The starting design is an antibody Fv directed at a DUF4760 domain-containing protein from Actinomycetes. It sits across two helical stretches of the target and the loop that follows them.

Target sequence: MVLSLYAFIHSRRKDKRDLFLRMHEQLVSPDKQRGRRLIYDMAATGRSVDDLTADEYEAINNALAYLDVLGVYYNNRYIRREDVMEMWALPIVRLMQAARPFLEHRDENQGTPVWPRLRNLAEDAQRYLRHNDIPVRPVTSLRGPSNP

Starting design: VH: DVQLQESGPSLVKPSQTLSLTCSVTGDSVSKGKWSWIRKFPGNRLEYMGYVNKSGNAHYNPSLKSRISITRDTSKNQYYLDLNSVTTEDTATYYCANHDLDYWGQGTLVTVSA VL: DIVLTQSPATLSVTPGNSVSLSCRASQSVLNSLHWYQQKSHESPRLLIKAASTLESGIPSRFSGSGSGTDFTLSINSVETEDFGMYFCQQDLFYPVTFGGGTKLEIK

Co-folded model of the target and the binder:
């Protein structure tokens, strides 16, 4: 009986770890990285959403939509929240700041705020960053004298 | 019921170090994050920095390393040291918690020859 | 640093009327924008946190709205005790910054 409960608890922890690794692999896939790079490029250059090609629009949309899926799993504790925050809190907050014109465009088209789970995840990420003394740099740092 | 109280000199000469103490009651200094803010003549507020739960300090870059924020958990106090002051450092100085929902009453420090 | 621009600099109002105070951020601060009141010879007092959350003990005639770069503090039916300075503050980006303030005064 005790050994059966122990095995069950270990199986649940393994499932959460495996699921997090699978989601992380999707988040860092080339197409998601391209979508995120396009968001940062728009913020740095002031490029309008209206000037995006269909392919660029879809790349941005897919990157944000998958982070909304991450928000679902985060909210329901299907994955460990601490792991999401350690790996993604800063990227999510920076991305949400940079993506504001795209989010406004999507909100207007839908008539209500899009990606509510991503927005909630970003709020938790802001709290995590403040709790852990992790500074957030403005997007304009891309125009600095040195940009890694 | 957290209360903060600033104490220290009201007059400091140019080139000296401005040193202030914040006494905290109703909470433990070791369990929170604690800030210093100043208000210049003309109502401009400047966030100066804070000390975190581990005792590590984080400073506004505008103060260019002339600032030091420290704490003494046994006295339940934290401190501001601002080196090499000029008349431009004349301000009302506030201690506050990190979230800035609890503030001291403020203390006016004048920097004058 | 993130610049918070408050407008107008001075707002004259007759008690009983309603007013709106504006705060514009130089970059999106998401909802990490907070509102303070400071009366003469007092410490700043937190009114609204996280753009729209009314702090405990603050009268319901105060409300906050906005997100991103454009934020508004509204006071319905201004009372004589409401006159003083109002500041917005952001804490998304390091360092924390404050707006230049709006003075609310009796007309």

Residues are numbered sequentially along each chain, not by an antibody convention. The heavy chain surrounds target Asp133 with Lys33, Tyr50, Asn52 and His58, while heavy-chain Asp99 and light-chain Asp91 form salt bridges with target Arg130. The first light-chain binding loop, CDR-L1, reaches target Met96, Gln97, Arg100 and Gln126, and CDR-L3 lies along target Pro135 to Pro138. All structures and effects on binding described here are computed, and none is measured. Each design is made from, and compared with, the working design, the best so far.

## Design 1: light-chain 93

With valine in place of light-chain Phe93, the design ranks better. The phenylalanine in CDR-L3 rests against target Gln97, Val136, Arg137 and Pro138. Valine keeps the loop contacts and gives up Gln97, which now touches light-chain Leu92 and hydrogen-bonds to the backbone of light-chain Ser28.

Light-chain Gln27 gains contact with target Val139 but loses hydrogen bonds to target Gln97 and Thr140, and light-chain Asn31 loses its bond to target Gln126. The smaller hydrophobic side chain may let its neighbors settle more comfortably. This becomes the working design.

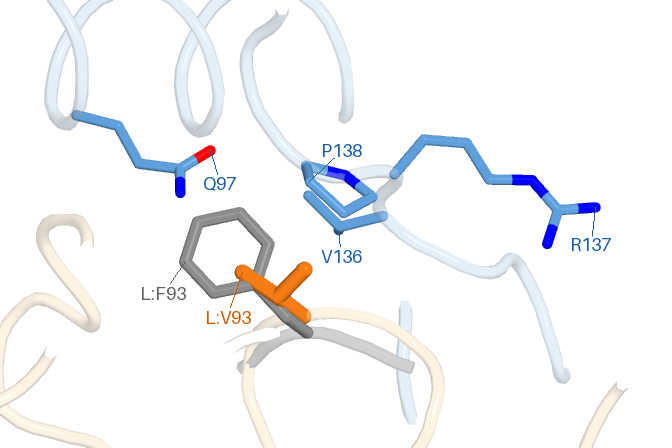
Valine in place of light-chain Phe93 beside target Gln97 and Val136 to Pro138, with the old side chain gray, the new one orange and target residues blue. The close-ups each come from a single predicted structure, whose polar contacts are dashed; the description keeps to bonds found in a majority of the models.

## Design 2: heavy-chain 33, 98, 99 and light-chain 94

Asparagine in place of heavy-chain Lys33, tryptophan in place of heavy-chain His98, glutamine in place of heavy-chain Asp99 and tryptophan in place of light-chain Tyr94 together rank far worse. No reliable pose emerges.

In the working design, Lys33 forms a salt bridge with target Asp133 and hydrogen-bonds to the backbone of target Arg130 and His131. His98 and Asp99 hold target Arg130, and Tyr94 lies against target Pro135. Losing charged partners for both Asp133 and Arg130 is a plausible cause, though no edit is isolated.

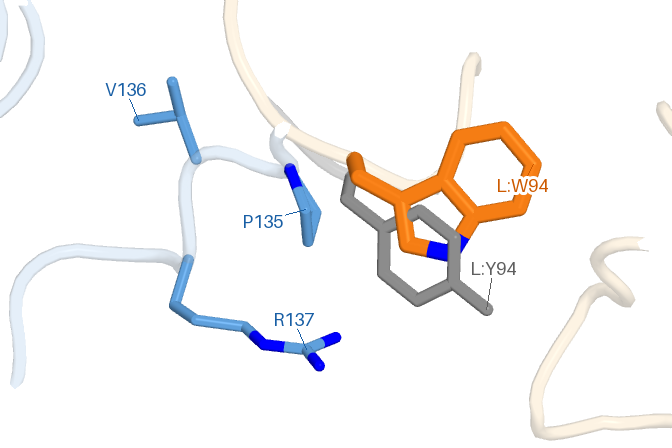
Tryptophan in place of light-chain Tyr94, laid onto the earlier pose near target Pro135, Val136 and Arg137.

## Design 3: heavy-chain 53, 98 and light-chain 30, 93

This design has asparagine in place of heavy-chain Lys53, aspartate in place of heavy-chain His98, glutamine in place of light-chain Leu30 and leucine in place of light-chain Val93. It ranks far worse, and its placement is uncertain.

Lys53 only grazes target His131, but His98 hydrogen-bonds to target Arg130 and Leu30 covers target Met96, Gln97 and Gln126. Polar glutamine may suit that patch poorly, and leucine may fit the target loop differently from valine. Their separate effects are unknown.

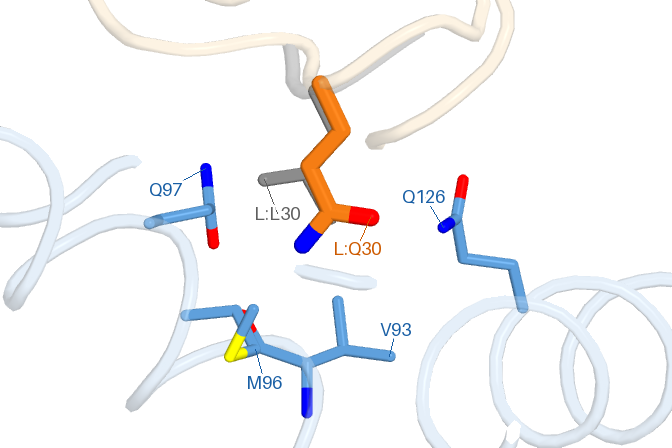
Glutamine in place of light-chain Leu30, laid onto the earlier pose near target Val93, Met96, Gln97 and Gln126.

## Design 4: heavy-chain 52, 99 and light-chain 30, 32

Phenylalanine in place of heavy-chain Asn52, glutamate in place of heavy-chain Asp99, phenylalanine in place of light-chain Leu30 and arginine in place of light-chain Ser32 rank far worse, leaving no dependable pose.

Asn52 hydrogen-bonds to target Asp133, which a phenylalanine side chain cannot do. Ser32 bonds to target Gln126, and arginine there would bring bulk and positive charge near target Arg130. Every edit enlarges a contacting residue, so crowding may contribute.

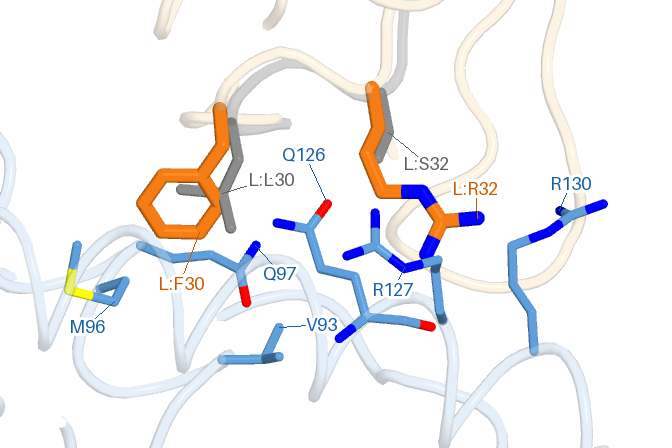
Phenylalanine in place of light-chain Leu30 and arginine in place of light-chain Ser32, laid onto the earlier pose near target Met96, Gln97, Gln126 and Arg130.

## Design 5: light-chain 27, 28, 91, 94

The light chain takes phenylalanine in place of Gln27, leucine in place of Ser28, lysine in place of Asp91 and methionine in place of Tyr94. The result ranks far worse and cannot be placed with confidence.

Gln27 hydrogen-bonds to the backbone of target Val139, and Ser28 sits against target Gln97; both become large and hydrophobic. Lysine also puts a like charge where Asp91 pairs with target Arg130. Repulsion is a reasonable suspect, but the other edits may share the cost.

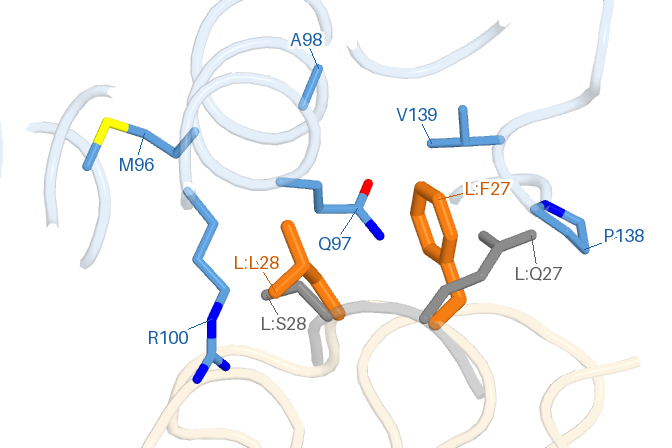
Phenylalanine in place of light-chain Gln27 and leucine in place of light-chain Ser28, laid onto the earlier pose near target Gln97, Arg100, Pro138 and Val139.

## Design 6: heavy-chain 33, 58 and light-chain 30, 92

With threonine in place of heavy-chain Lys33, arginine in place of heavy-chain His58, asparagine in place of light-chain Leu30 and valine in place of light-chain Leu92, the design ranks far worse. Its pose is unresolved.

Threonine lacks the reach and charge with which Lys33 meets target Asp133, and arginine at the neighboring His58 site evidently does not rescue the combination. The light-chain edits probably also thin the hydrophobic cover over target Val93, Met96, Gln97 and Gln126.

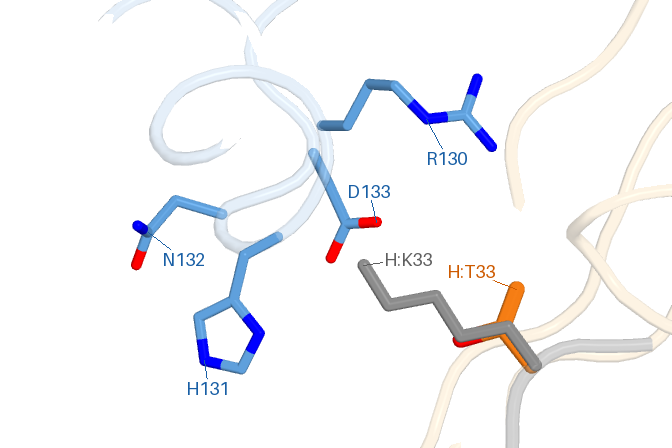
Threonine in place of heavy-chain Lys33, laid onto the earlier pose near target Arg130 to Asp133.

## Design 7: heavy-chain 33, 52, 99 and light-chain 31

Here the edits are glutamine in place of heavy-chain Lys33, phenylalanine in place of heavy-chain Asn52, glutamate in place of heavy-chain Asp99 and alanine in place of light-chain Asn31. They rank far worse, with no trustworthy pose.

Target Asp133 stands to lose both its salt bridge to Lys33 and its hydrogen bond to Asn52. Glutamate keeps the charge facing target Arg130 but extends it, while Asn31 only brushes target Glu123 and Gln126. The Asp133 losses offer the simplest explanation, though an unproven one.

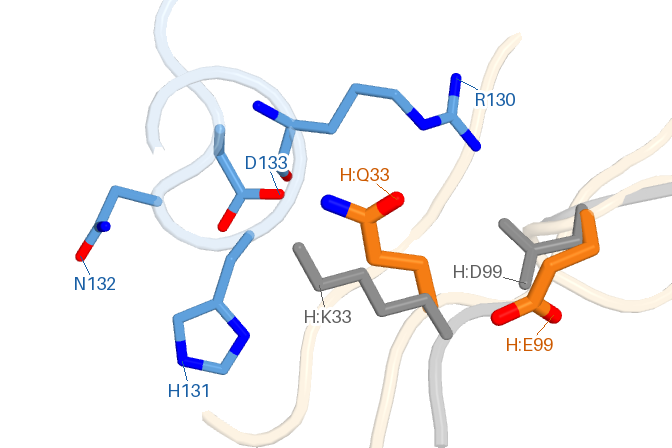
Glutamine in place of heavy-chain Lys33 and glutamate in place of heavy-chain Asp99, laid onto the earlier pose near target Arg130 to Asp133.

## Design 8: light-chain 91

Threonine in place of light-chain Asp91 ranks far worse, and this edit alone leaves the pose uncertain. Asp91 lies against target Arg130 and forms a salt bridge with it, which neutral threonine cannot. Heavy-chain Asp99 is still present, so the arginine appears to need an acidic partner from the light chain too. The lysine in design 5 fits that reading.

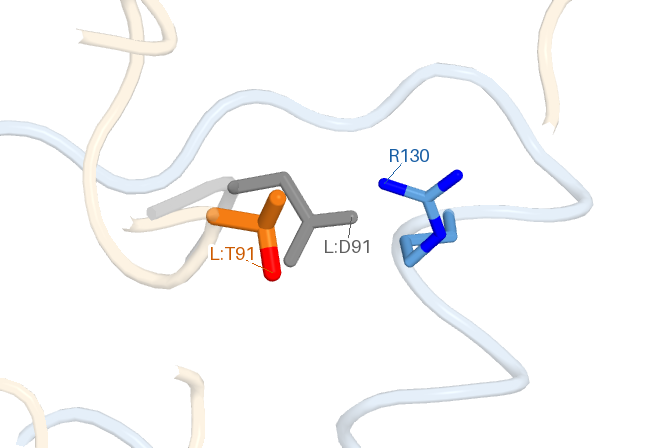
Threonine in place of light-chain Asp91, laid onto the earlier pose near target Arg130.

## Design 9: light-chain 92

With serine in place of light-chain Leu92, the design ranks far worse. Leucine nestles against target Val93, Gln97 and Gln126. Serine instead hydrogen-bonds to the two glutamines, and the pose shifts.

The bonds from light-chain Ser28 to target Gln97 and from light-chain Thr69 to target Arg100 disappear, as does the contact of light-chain Val93 with target Val136. New hydrogen bonds apparently cannot make up for leucine's hydrophobic bulk.

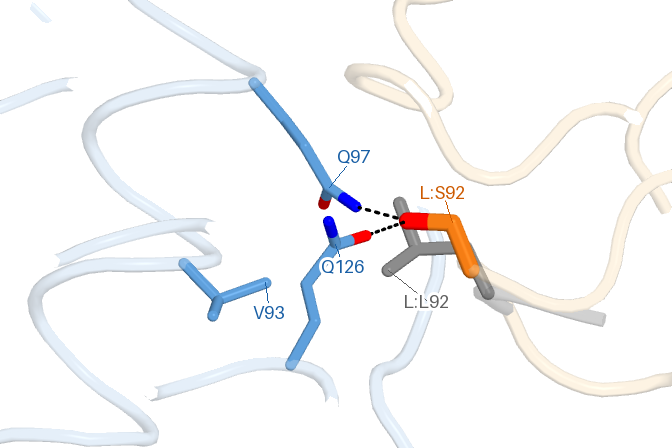
Serine in place of light-chain Leu92 beside target Val93, Gln97 and Gln126.

## Design 10: light-chain 30, 31, 93, 94

A light chain with phenylalanine in place of Leu30, methionine in place of Asn31, alanine in place of Val93 and arginine in place of Tyr94 ranks far worse. No convincing pose is found.

Alanine offers less surface than valine to target Val136 through Pro138, and arginine adds positive charge near target Arg137. The CDR-L1 edits add bulk near target Gln126. Any of these could matter.

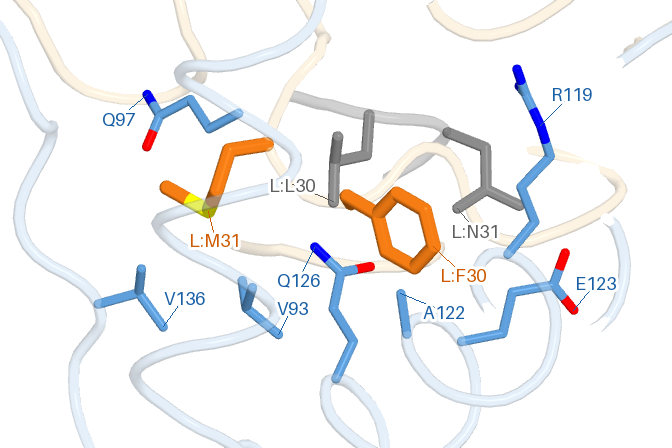
Phenylalanine in place of light-chain Leu30 and methionine in place of light-chain Asn31, with target Val93, Gln97, Glu123 and Gln126.

## Design 11: heavy-chain 58

Lysine in place of heavy-chain His58 ranks far worse and yields no firm placement. The histidine ring rests against target Asp133. Although lysine is opposite in charge to that aspartate, heavy-chain Lys33 already supplies a salt bridge. The position may need a flat ring more than another flexible cation, consistent with the arginine in design 6.

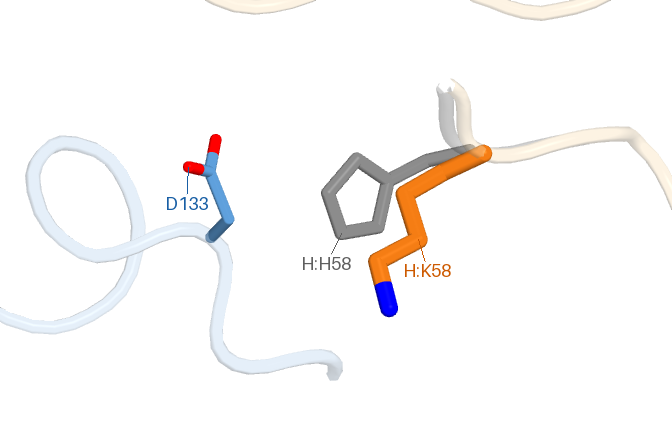
Lysine in place of heavy-chain His58, laid onto the earlier pose near target Asp133.

## Design 12: heavy-chain 50, 53 and light-chain 30, 94

Arginine in place of heavy-chain Tyr50, arginine in place of heavy-chain Lys53, serine in place of light-chain Leu30 and proline in place of light-chain Tyr94 rank far worse as a set. The pose is again unreliable.

Tyr50 gives target Asp133 both a ring contact and a hydrogen bond, and serine is too small to cover Leu30's patch. Proline has no backbone NH, which could disrupt the backbone hydrogen bond between Tyr94 and target Val136. The causes cannot be separated.

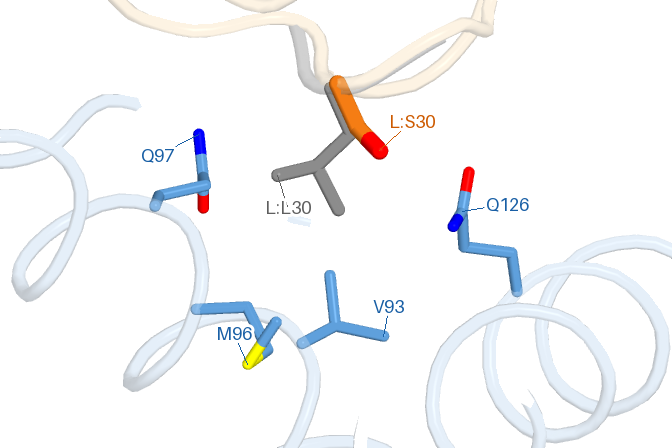
Serine in place of light-chain Leu30, laid onto the earlier pose near target Val93, Met96, Gln97 and Gln126.

## Design 13: light-chain 31

Serine in place of light-chain Asn31 ranks worse. Asparagine makes only glancing contact with target Glu123 and Gln126, and serine keeps just the touch on Gln126. So small a change in contacts does not clearly explain the result.

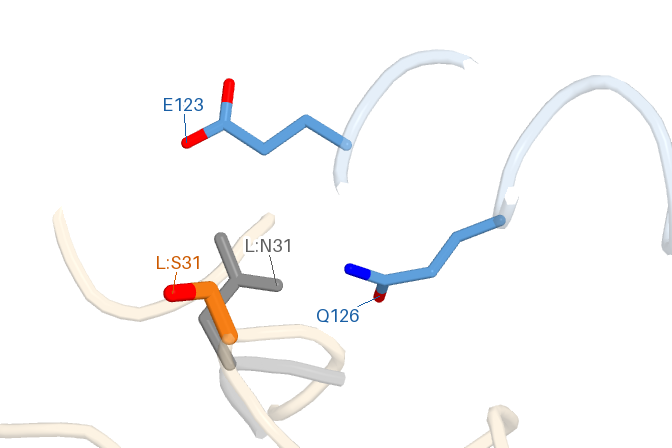
Serine in place of light-chain Asn31 beside target Glu123 and Gln126.

## Design 14: light-chain 31

With tyrosine in place of light-chain Asn31, the design ranks far worse. The antibody adopts a different pose, in which tyrosine lies against target Val93, Gln97 and Val136, away from asparagine's place by Glu123 and Gln126. The ring probably fits the original arrangement poorly, and its new contacts do not compensate.

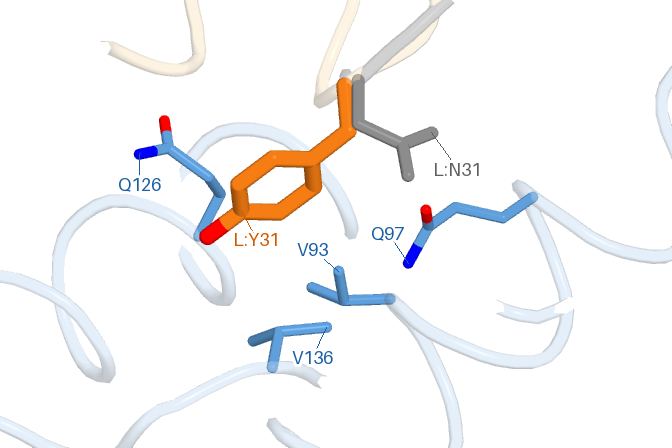
Tyrosine in place of light-chain Asn31, with the old binder laid onto the new pose, near target Val93, Gln97, Gln126 and Val136.

## Design 15: light-chain 93

Aspartate in place of light-chain Val93 ranks far worse, without a settled pose. Valine contacts target Val136, Arg137 and Pro138. Despite the nearby arginine, this surface seems to call for a nonpolar partner, and burying a charge against valine and proline is likely costly.

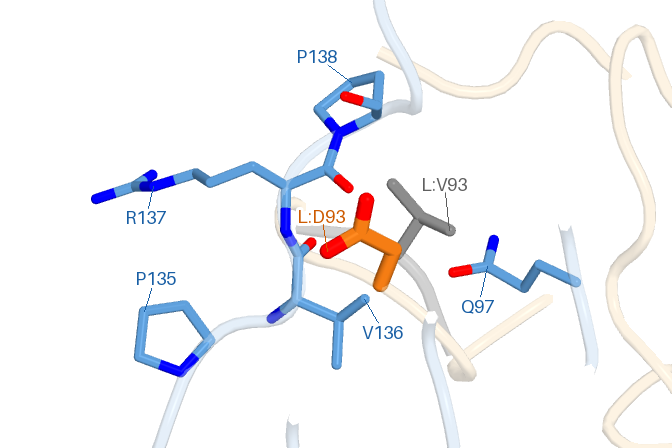
Aspartate in place of light-chain Val93, laid onto the earlier pose near target Gln97 and Pro135 to Pro138.

## Design 16: heavy-chain 31, 58 and light-chain 94, 96

This design has serine in place of heavy-chain Lys31, phenylalanine in place of heavy-chain His58, serine in place of light-chain Tyr94 and serine in place of light-chain Val96. It ranks better and becomes the working design.

Phenylalanine keeps a ring against target Asp133, as the lysine of design 11 does not. Ser94 gives up the contact with target Pro135 but preserves the backbone hydrogen bond to target Val136, suggesting that the tyrosine ring is dispensable here. Heavy-chain 31 and light-chain 96 make no lasting target contact before or after. The contacts do not explain the gain, and no single edit can be credited.

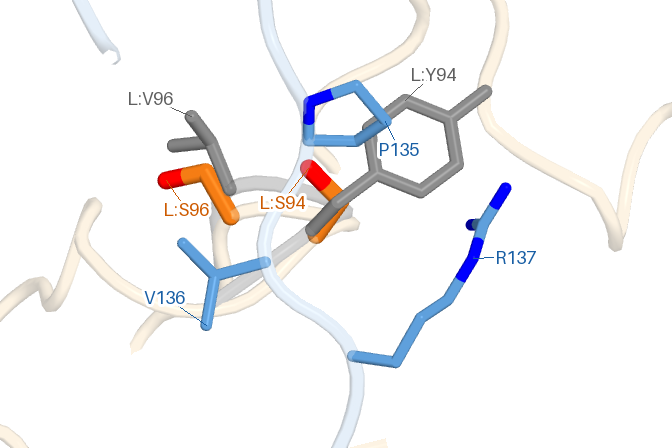
Serine in place of light-chain Tyr94 and serine in place of light-chain Val96, near target Pro135, Val136 and Arg137.

## The resulting design

Design 16 is the best overall. It ranks far better than the start, and its predicted interface is confident. It carries heavy-chain Ser31 and Phe58 and light-chain Val93, Ser94 and Ser96.

Final design: VH: DVQLQESGPSLVKPSQTLSLTCSVTGDSVSSGKWSWIRKFPGNRLEYMGYVNKSGNAFYNPSLKSRISITRDTSKNQYYLDLNSVTTEDTATYYCANHDLDYWGQGTLVTVSA VL: DIVLTQSPATLSVTPGNSVSLSCRASQSVLNSLHWYQQKSHESPRLLIKAASTLESGIPSRFSGSGSGTDFTLSINSVETEDFGMYFCQQDLVSPSTFGGGTKLEIK

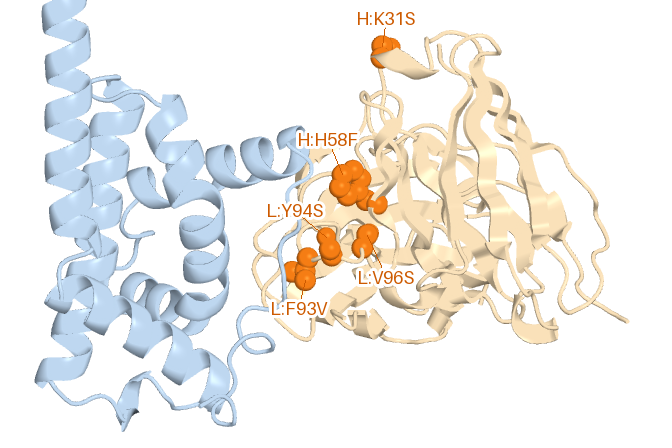
The whole final complex, with the target pale blue, the binder pale orange and side chains that differ from the start as orange spheres.

## What the target wants from a binder

The predictions favor acidic partners for target Arg130, namely light-chain Asp91 and heavy-chain Asp99, supported by heavy-chain His98. Around target Asp133, they favor heavy-chain Lys33 for charge, Tyr50 and Asn52 for hydrogen bonds, and a ring at position 58. Of these positions, only light-chain 91 and heavy-chain 58 are tested alone.

On the target helices, the favored design sets light-chain Leu30 and Leu92 against the patch formed by target Val93, Met96, Gln97 and Gln126. Light-chain Ser28 and Ser32 supply hydrogen bonds, and asparagine is preferred at light-chain 31. Along target Val136 to Pro138, the predictions favor a compact hydrophobic valine at light-chain 93 and an intact backbone hydrogen bond from light-chain 94.

They disfavor neutralizing light-chain Asp91, a small polar residue at light-chain 92, a negative charge at light-chain 93, serine or tyrosine at light-chain 31, and lysine at heavy-chain 58. Replacing several side chains that carry these contacts at once generally costs the predicted pose.